# Reshaping an antibody Fv against a BlaI/MecI/CopY family regulator

Target, a BlaI/MecI/CopY family transcriptional regulator from an Acidimicrobiales bacterium: MGALEKAVMDVVWTDGGWMAPGEVHALLASERGLAYTTVTTVMVRLFDKGRLERRKDGRAFAYHPTSTRTEWAAAQMDQALGAVVDRRSTLTHFLDRLDDADRTQIRRMLIAKEHS

Starting Fv, heavy and light variable domains: VH: DVQLQESGPSLVKPSQTLSLTCSVTGDENRHNRASWIRKFPGNRLEYMGYVFYRGSPEYNPSLKSRISITRDTSKNQYYLDLNSVTTEDTATYYCANNGGKYWGQGTLVTVSA VL: DIVLTQSPATLSVTPGNSVSLSCRASQSLKGMMHWYQQKSHESPRLLIKYNHLLESGIPSRFRGRGRGTRFRLSINSVETEDFGMYFCQQRKSRPVTFGGGTKLEIK

The target site includes helical residues (D10, V11, T14, D15, G22, E23, A26, L27, S30, E31), the G16–M19 loop, strand residues (E53–K56, H64, P65) and loop residue T66. Numbering runs sequentially along each chain and follows no antibody scheme.

All structures and binding effects here are model predictions, and experiments might disagree. Each mutant is built from and compared with the parent, the best design up to that point. The first parent, the starting Fv, has no reliably modelled position on the target.

## CDR-H2 and the light-chain loops

The first mutant combines heavy-chain N29I, Y53F and S56D with light-chain Y50D. None of the old residues has a contact that can be assigned. The predicted effect is to weaken binding. The mutant cannot be placed reliably either, so no structural reason can be given.

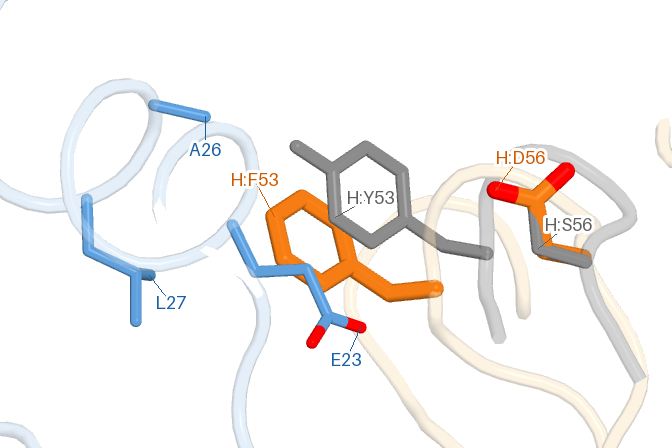
Heavy-chain Y53F and S56D near target E23, A26 and L27, with the parent laid onto the mutant's pose; in close-ups, old side chains are gray, new ones orange and target residues blue. Dashes in these pictures mark polar contacts in a single prediction; the discussion ignores those that don't recur across predictions.

Heavy-chain Y53H and S56R are next paired with light-chain M32F, again with no old contacts to compare. This mutant is the stronger predicted binder and becomes the parent. A well-defined complex appears: heavy-chain H53 packs against and hydrogen-bonds to target E53, and heavy-chain R56 forms a salt bridge with target E71. Light-chain F32 lies on target V11, T14, D15 and L27. A rigid ring plausibly suits this partly nonpolar patch, though the three substitutions share the credit.

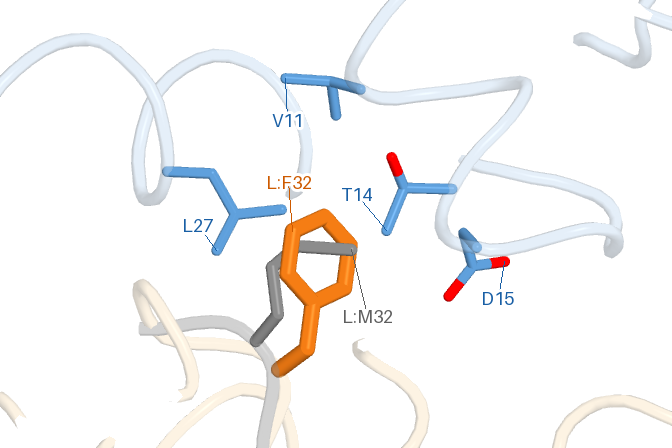
Light-chain M32F with target V11, T14, D15 and L27.

## CDR-H1, CDR-L2 and their neighbors

Heavy-chain R30L and light-chain K92P replace an arginine with no stable target contact and a lysine that grazes target T14. Together they are predicted to disfavor complex formation strongly. The docking becomes uncertain, which such sparse contacts do not explain. Proline may distort CDR-L3, or losing two positive charges may matter at this acidic site.

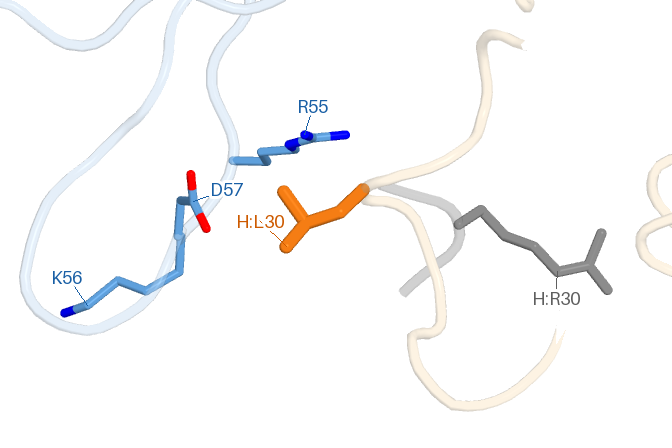
Heavy-chain R30L near target R55, K56 and D57, with the mutant laid onto the parent's pose.

Heavy-chain H31F alters a residue that packs against and hydrogen-bonds to target R55, while light-chain L53V shortens one resting on target E23. Against the parent, the computed result is worse. Heavy-chain F31 only brushes target R55, light-chain V53 only brushes target A26, and heavy-chain H53 loses its hydrogen bond to target E53. Phenylalanine lacks histidine's polar nitrogens and valine lacks leucine's reach, so either could contribute.

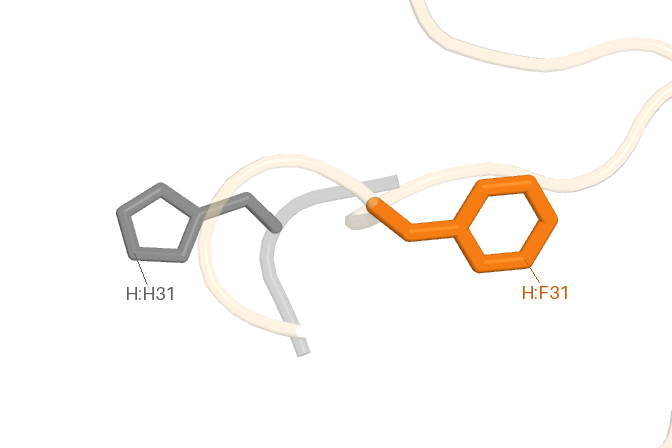
Heavy-chain H31F, with the parent laid onto the mutant's pose and no target residue near enough to draw.

Heavy-chain N32S is tested with light-chain Y50R. The asparagine scarcely meets target R55, whereas the tyrosine hydrogen-bonds to target D15 and packs against D15, M19, E23 and L27. The predicted effect is to weaken binding greatly, and no reliable complex remains. Arginine might seem suited to the nearby carboxylates, but it probably cannot replace the ring's broad packing.

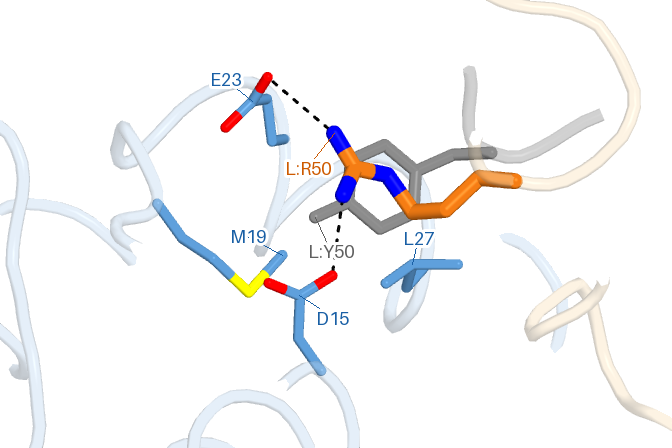
Light-chain Y50R with target D15, M19, E23 and L27.

Light-chain Y50W changes the same tyrosine, while light-chain F32M removes the ring covering target V11, T14, D15 and L27. This mutant is by far the weaker predicted binder. Its position on the target is unresolved. Tryptophan may be too bulky and methionine too flexible, but the two effects cannot be separated.

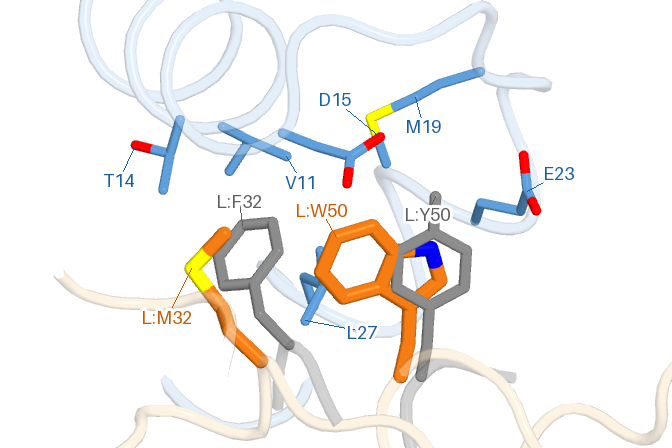
Light-chain Y50W and F32M with target V11, T14, D15, M19, E23 and L27.

The next mutant carries heavy-chain F52Y, H53S and R56H with light-chain F32I. In the parent, heavy-chain F52 packs against target H64 and T68, its neighbors H53 and R56 engage target E53 and E71, and light-chain F32 covers its helical patch. The set is expected to disfavor complex formation strongly. No dependable pose emerges, perhaps because polar contacts and aromatic packing are disturbed at once.

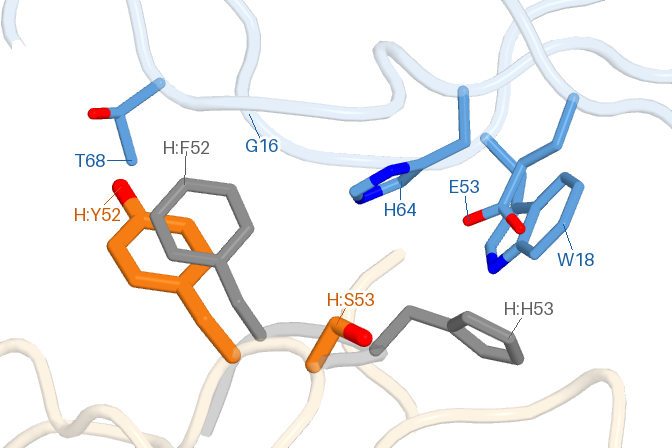
Heavy-chain F52Y and H53S near target G16, W18, E53, H64 and T68, with the mutant laid onto the parent's pose.

Heavy-chain R54Y and N98D are combined with light-chain Y50F and R91S. Heavy-chain R54 grazes target T66, and heavy-chain N98 hydrogen-bonds to the target G16 backbone. Light-chain Y50 and R91 both hydrogen-bond to target D15, with the arginine adding a salt bridge. Predicted binding comes out worse than the parent's.

Heavy-chain Y54 now packs against target H64 and T68, heavy-chain D98 pairs with target R55, and heavy-chain R33 reaches the target D15 backbone. Light-chain F50 keeps its packing but not the hydrogen bond, light-chain S91 merely skims target T14, and heavy-chain H53 loses its bond to target E53. The lost partners of the target D15 carboxylate may outweigh the gains.

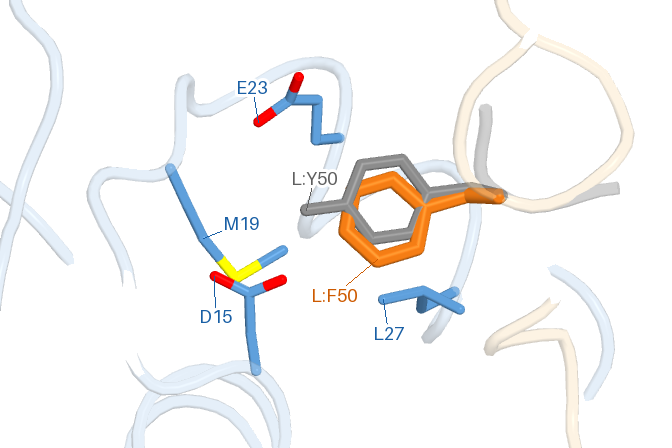
Light-chain Y50F with target D15, M19, E23 and L27.

Heavy-chain R33F accompanies light-chain F32V and L53Q. The old residues respectively graze target W18, cover the patch between target V11 and L27, and rest on target E23. The predicted effect is to weaken binding sharply. The docking again becomes uncertain. Valine is probably too small to stand in for the ring, although it is not tested alone.

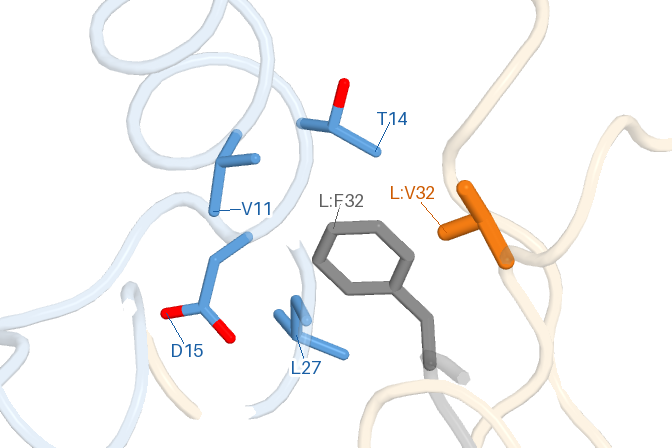
Light-chain F32V with target V11, T14, D15 and L27.

## CDR-H3 and the surrounding loops

Heavy-chain N98F, on its own, replaces the asparagine bonded to the target G16 backbone. The mutant is the stronger predicted binder and becomes the parent. The new ring packs against target G16 and G17, while both the asparagine's hydrogen bond and that from light-chain R91 to the target D15 backbone disappear. Glycines leave the backbone exposed, and covering it with a flat ring appears to be worth more than those bonds.

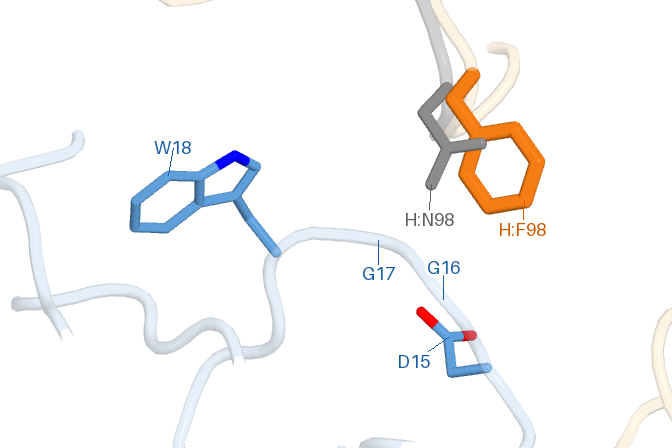
Heavy-chain N98F with target D15, G16, G17 and W18.

Light-chain F32Y adds a hydroxyl to the ring on target V11, T14, D15 and L27, and light-chain L53F enlarges a residue now touching target E23 and A26. The pair is predicted to disfavor complex formation. Light-chain Y32 loses target V11, although light-chain F53 adds target G22. Salt bridges also form from heavy-chain R33 to target E53 and from light-chain R91 to target D15. The hydroxyl may fit poorly beside the nonpolar valine, but the contacts do not settle the cause.

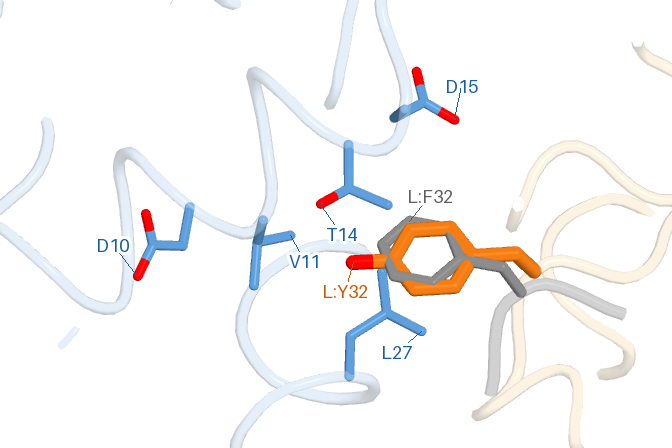
Light-chain F32Y with target D10, V11, T14, D15 and L27.

Heavy-chain N32D and R33F replace an asparagine grazing target R55 and an arginine that now has no stable contact. The computed result is better, and both substitutions carry forward. Heavy-chain D32 forms a salt bridge with target R55, while heavy-chain F33 makes no lasting contact. Heavy-chain H31 stops packing against target R55, and heavy-chain R54 loses a hydrogen bond to the target T66 backbone. Charge pairing is the likeliest source of the gain. Since heavy-chain R33F is tolerated here, the earlier loss with it more plausibly came from its light-chain companions.

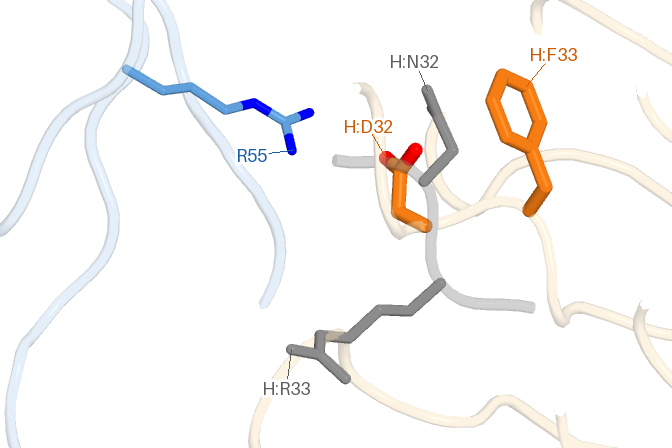
Heavy-chain N32D and R33F with target R55.

Heavy-chain H31R comes with light-chain K30R, N51A and H52I. Heavy-chain H31 skims target R55, light-chain K30 skims target L27, and the other two have no stable contacts. The predicted effect is to strengthen binding, so all four enter the parent.

Heavy-chain R31 packs against target W18, hydrogen-bonds to it through the backbone and pairs with target E53. Light-chain R30 forms a salt bridge with target D10 and a hydrogen bond to T14. Light-chain I52 rests on target A26, while light-chain A51 stays out of contact. The unchanged light-chain R67 gains bonds to the target L27 backbone, S30 and E31. Arginine's reach and multiple hydrogen-bond donors probably suit these acidic surfaces, though no substitution is isolated.

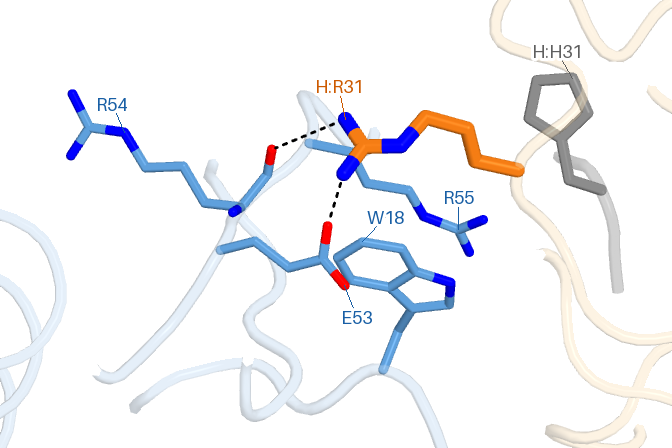
Heavy-chain H31R with target W18, E53, R54 and R55.

## CDR-L3, framework and loop flanks

Light-chain R30T, K49N and R94F replace three basic residues. In order, these engage target D10 and T14, pair with target E23, and hydrogen-bond to the target D15 backbone. This mutant is much the weaker predicted binder. It docks differently, with light-chain T30 grazing target D48 and G50 and the other two making no stable contact. The positive side chains probably help orient the Fv on the acidic helices.

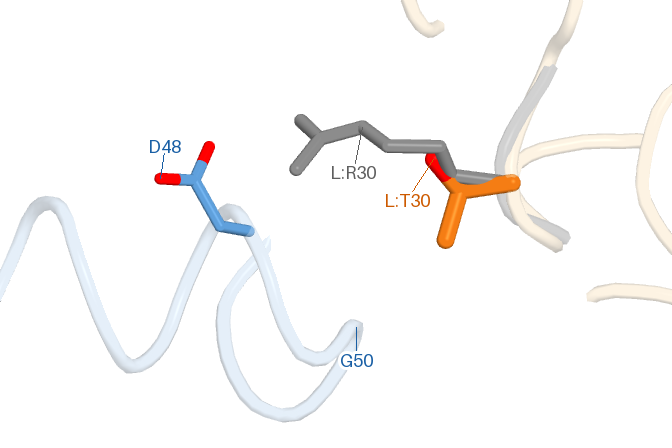
Light-chain R30T near target D48 and G50, with the parent laid onto the mutant's pose.

Heavy-chain P57I changes a residue with no stable target contact. It is expected to leave complex formation about the same, and the parent is kept. The isoleucine also stays clear of the target. Heavy-chain H53 gains packing against target H64, while heavy-chain D32 loses its salt bridge to target R55 and light-chain R94 its bond to the target D15 backbone. Neither lost contact therefore seems indispensable.

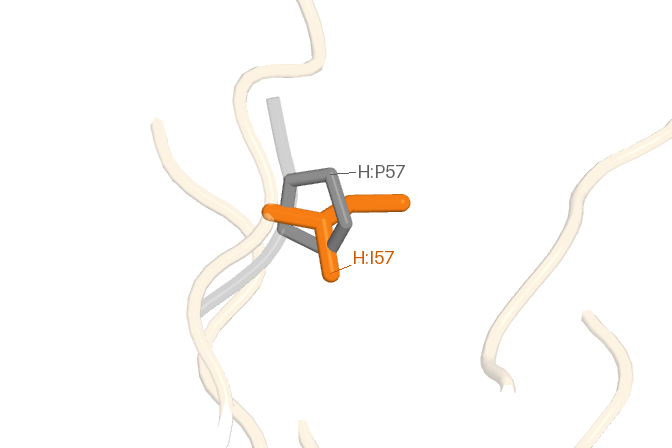
Heavy-chain P57I, with no target residue near enough to draw.

Heavy-chain A34W and light-chain K92G replace an alanine without stable contacts and the lysine grazing target T14. Predicted binding is roughly equivalent, and neither is retained. Heavy-chain W34 gains no lasting contact, and light-chain G92 still grazes target T14. The lysine side chain seems dispensable, suggesting that the earlier loss with light-chain K92P arose from proline's backbone constraint or from heavy-chain R30L.

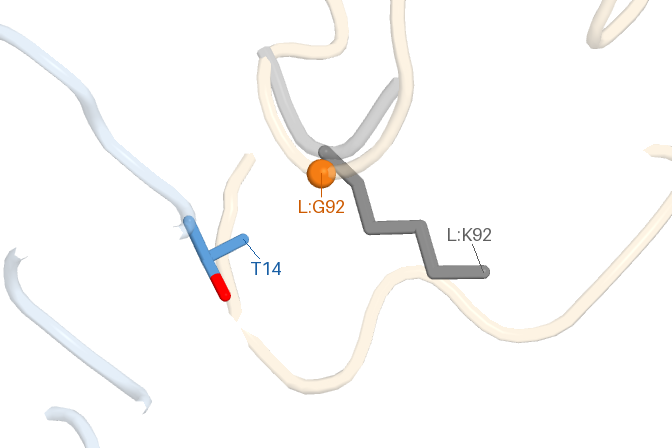
Light-chain K92G with target T14.

## The assembled interface

The best design carries heavy-chain H31R, N32D, R33F, Y53H, S56R and N98F, with light-chain K30R, M32F, N51A and H52I. It is predicted to bind far better than the starting Fv, through a confidently modelled interface.

Final Fv: VH: DVQLQESGPSLVKPSQTLSLTCSVTGDENRRDFASWIRKFPGNRLEYMGYVFHRGRPEYNPSLKSRISITRDTSKNQYYLDLNSVTTEDTATYYCANFGGKYWGQGTLVTVSA VL: DIVLTQSPATLSVTPGNSVSLSCRASQSLRGFMHWYQQKSHESPRLLIKYAILLESGIPSRFRGRGRGTRFRLSINSVETEDFGMYFCQQRKSRPVTFGGGTKLEIK

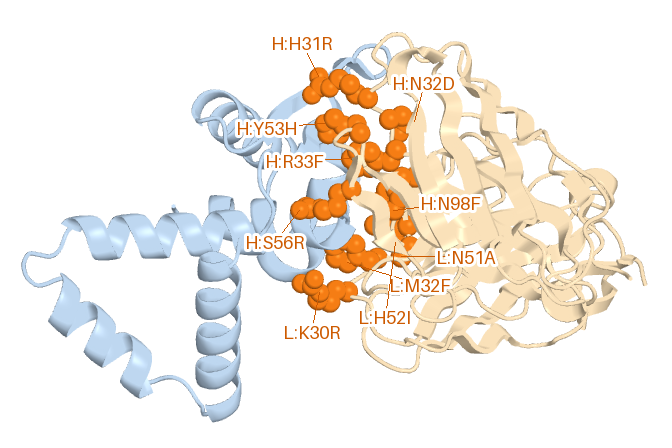
The final complex, with the target pale blue, the binder pale orange and side chains that differ from the start as orange spheres.

The predictions favor aromatic packing bordered by complementary charges. On the target's helices, light-chain F32 covers V11, T14, D15 and L27, while light-chain Y50 packs against M19, E23 and L27 and hydrogen-bonds to D15. Aliphatic light-chain I52 and L53 suit target A26. The target's G16–G17 loop favors a flat ring at heavy-chain position 98, the only gain traced to a single substitution. In the final model, heavy-chain F33 also packs against target G17 and H64.

Around this core, the target's acidic residues favor long basic partners: light-chain R30 for D10, light-chain K49 for E23, light-chain R67 for E31, and heavy-chain R31 and R54 for E53. Light-chain R94 bonds to the target D15 backbone, and the basic target R55 suits an acidic partner, heavy-chain D32.

The predictions argue against replacing light-chain F32 or Y50, even with similar rings, although every such replacement came with other substitutions. They also disfavor stripping the light chain's basic contacts together, and possibly proline at light-chain position 92. Added bulk that does not reach the target brings no predicted benefit.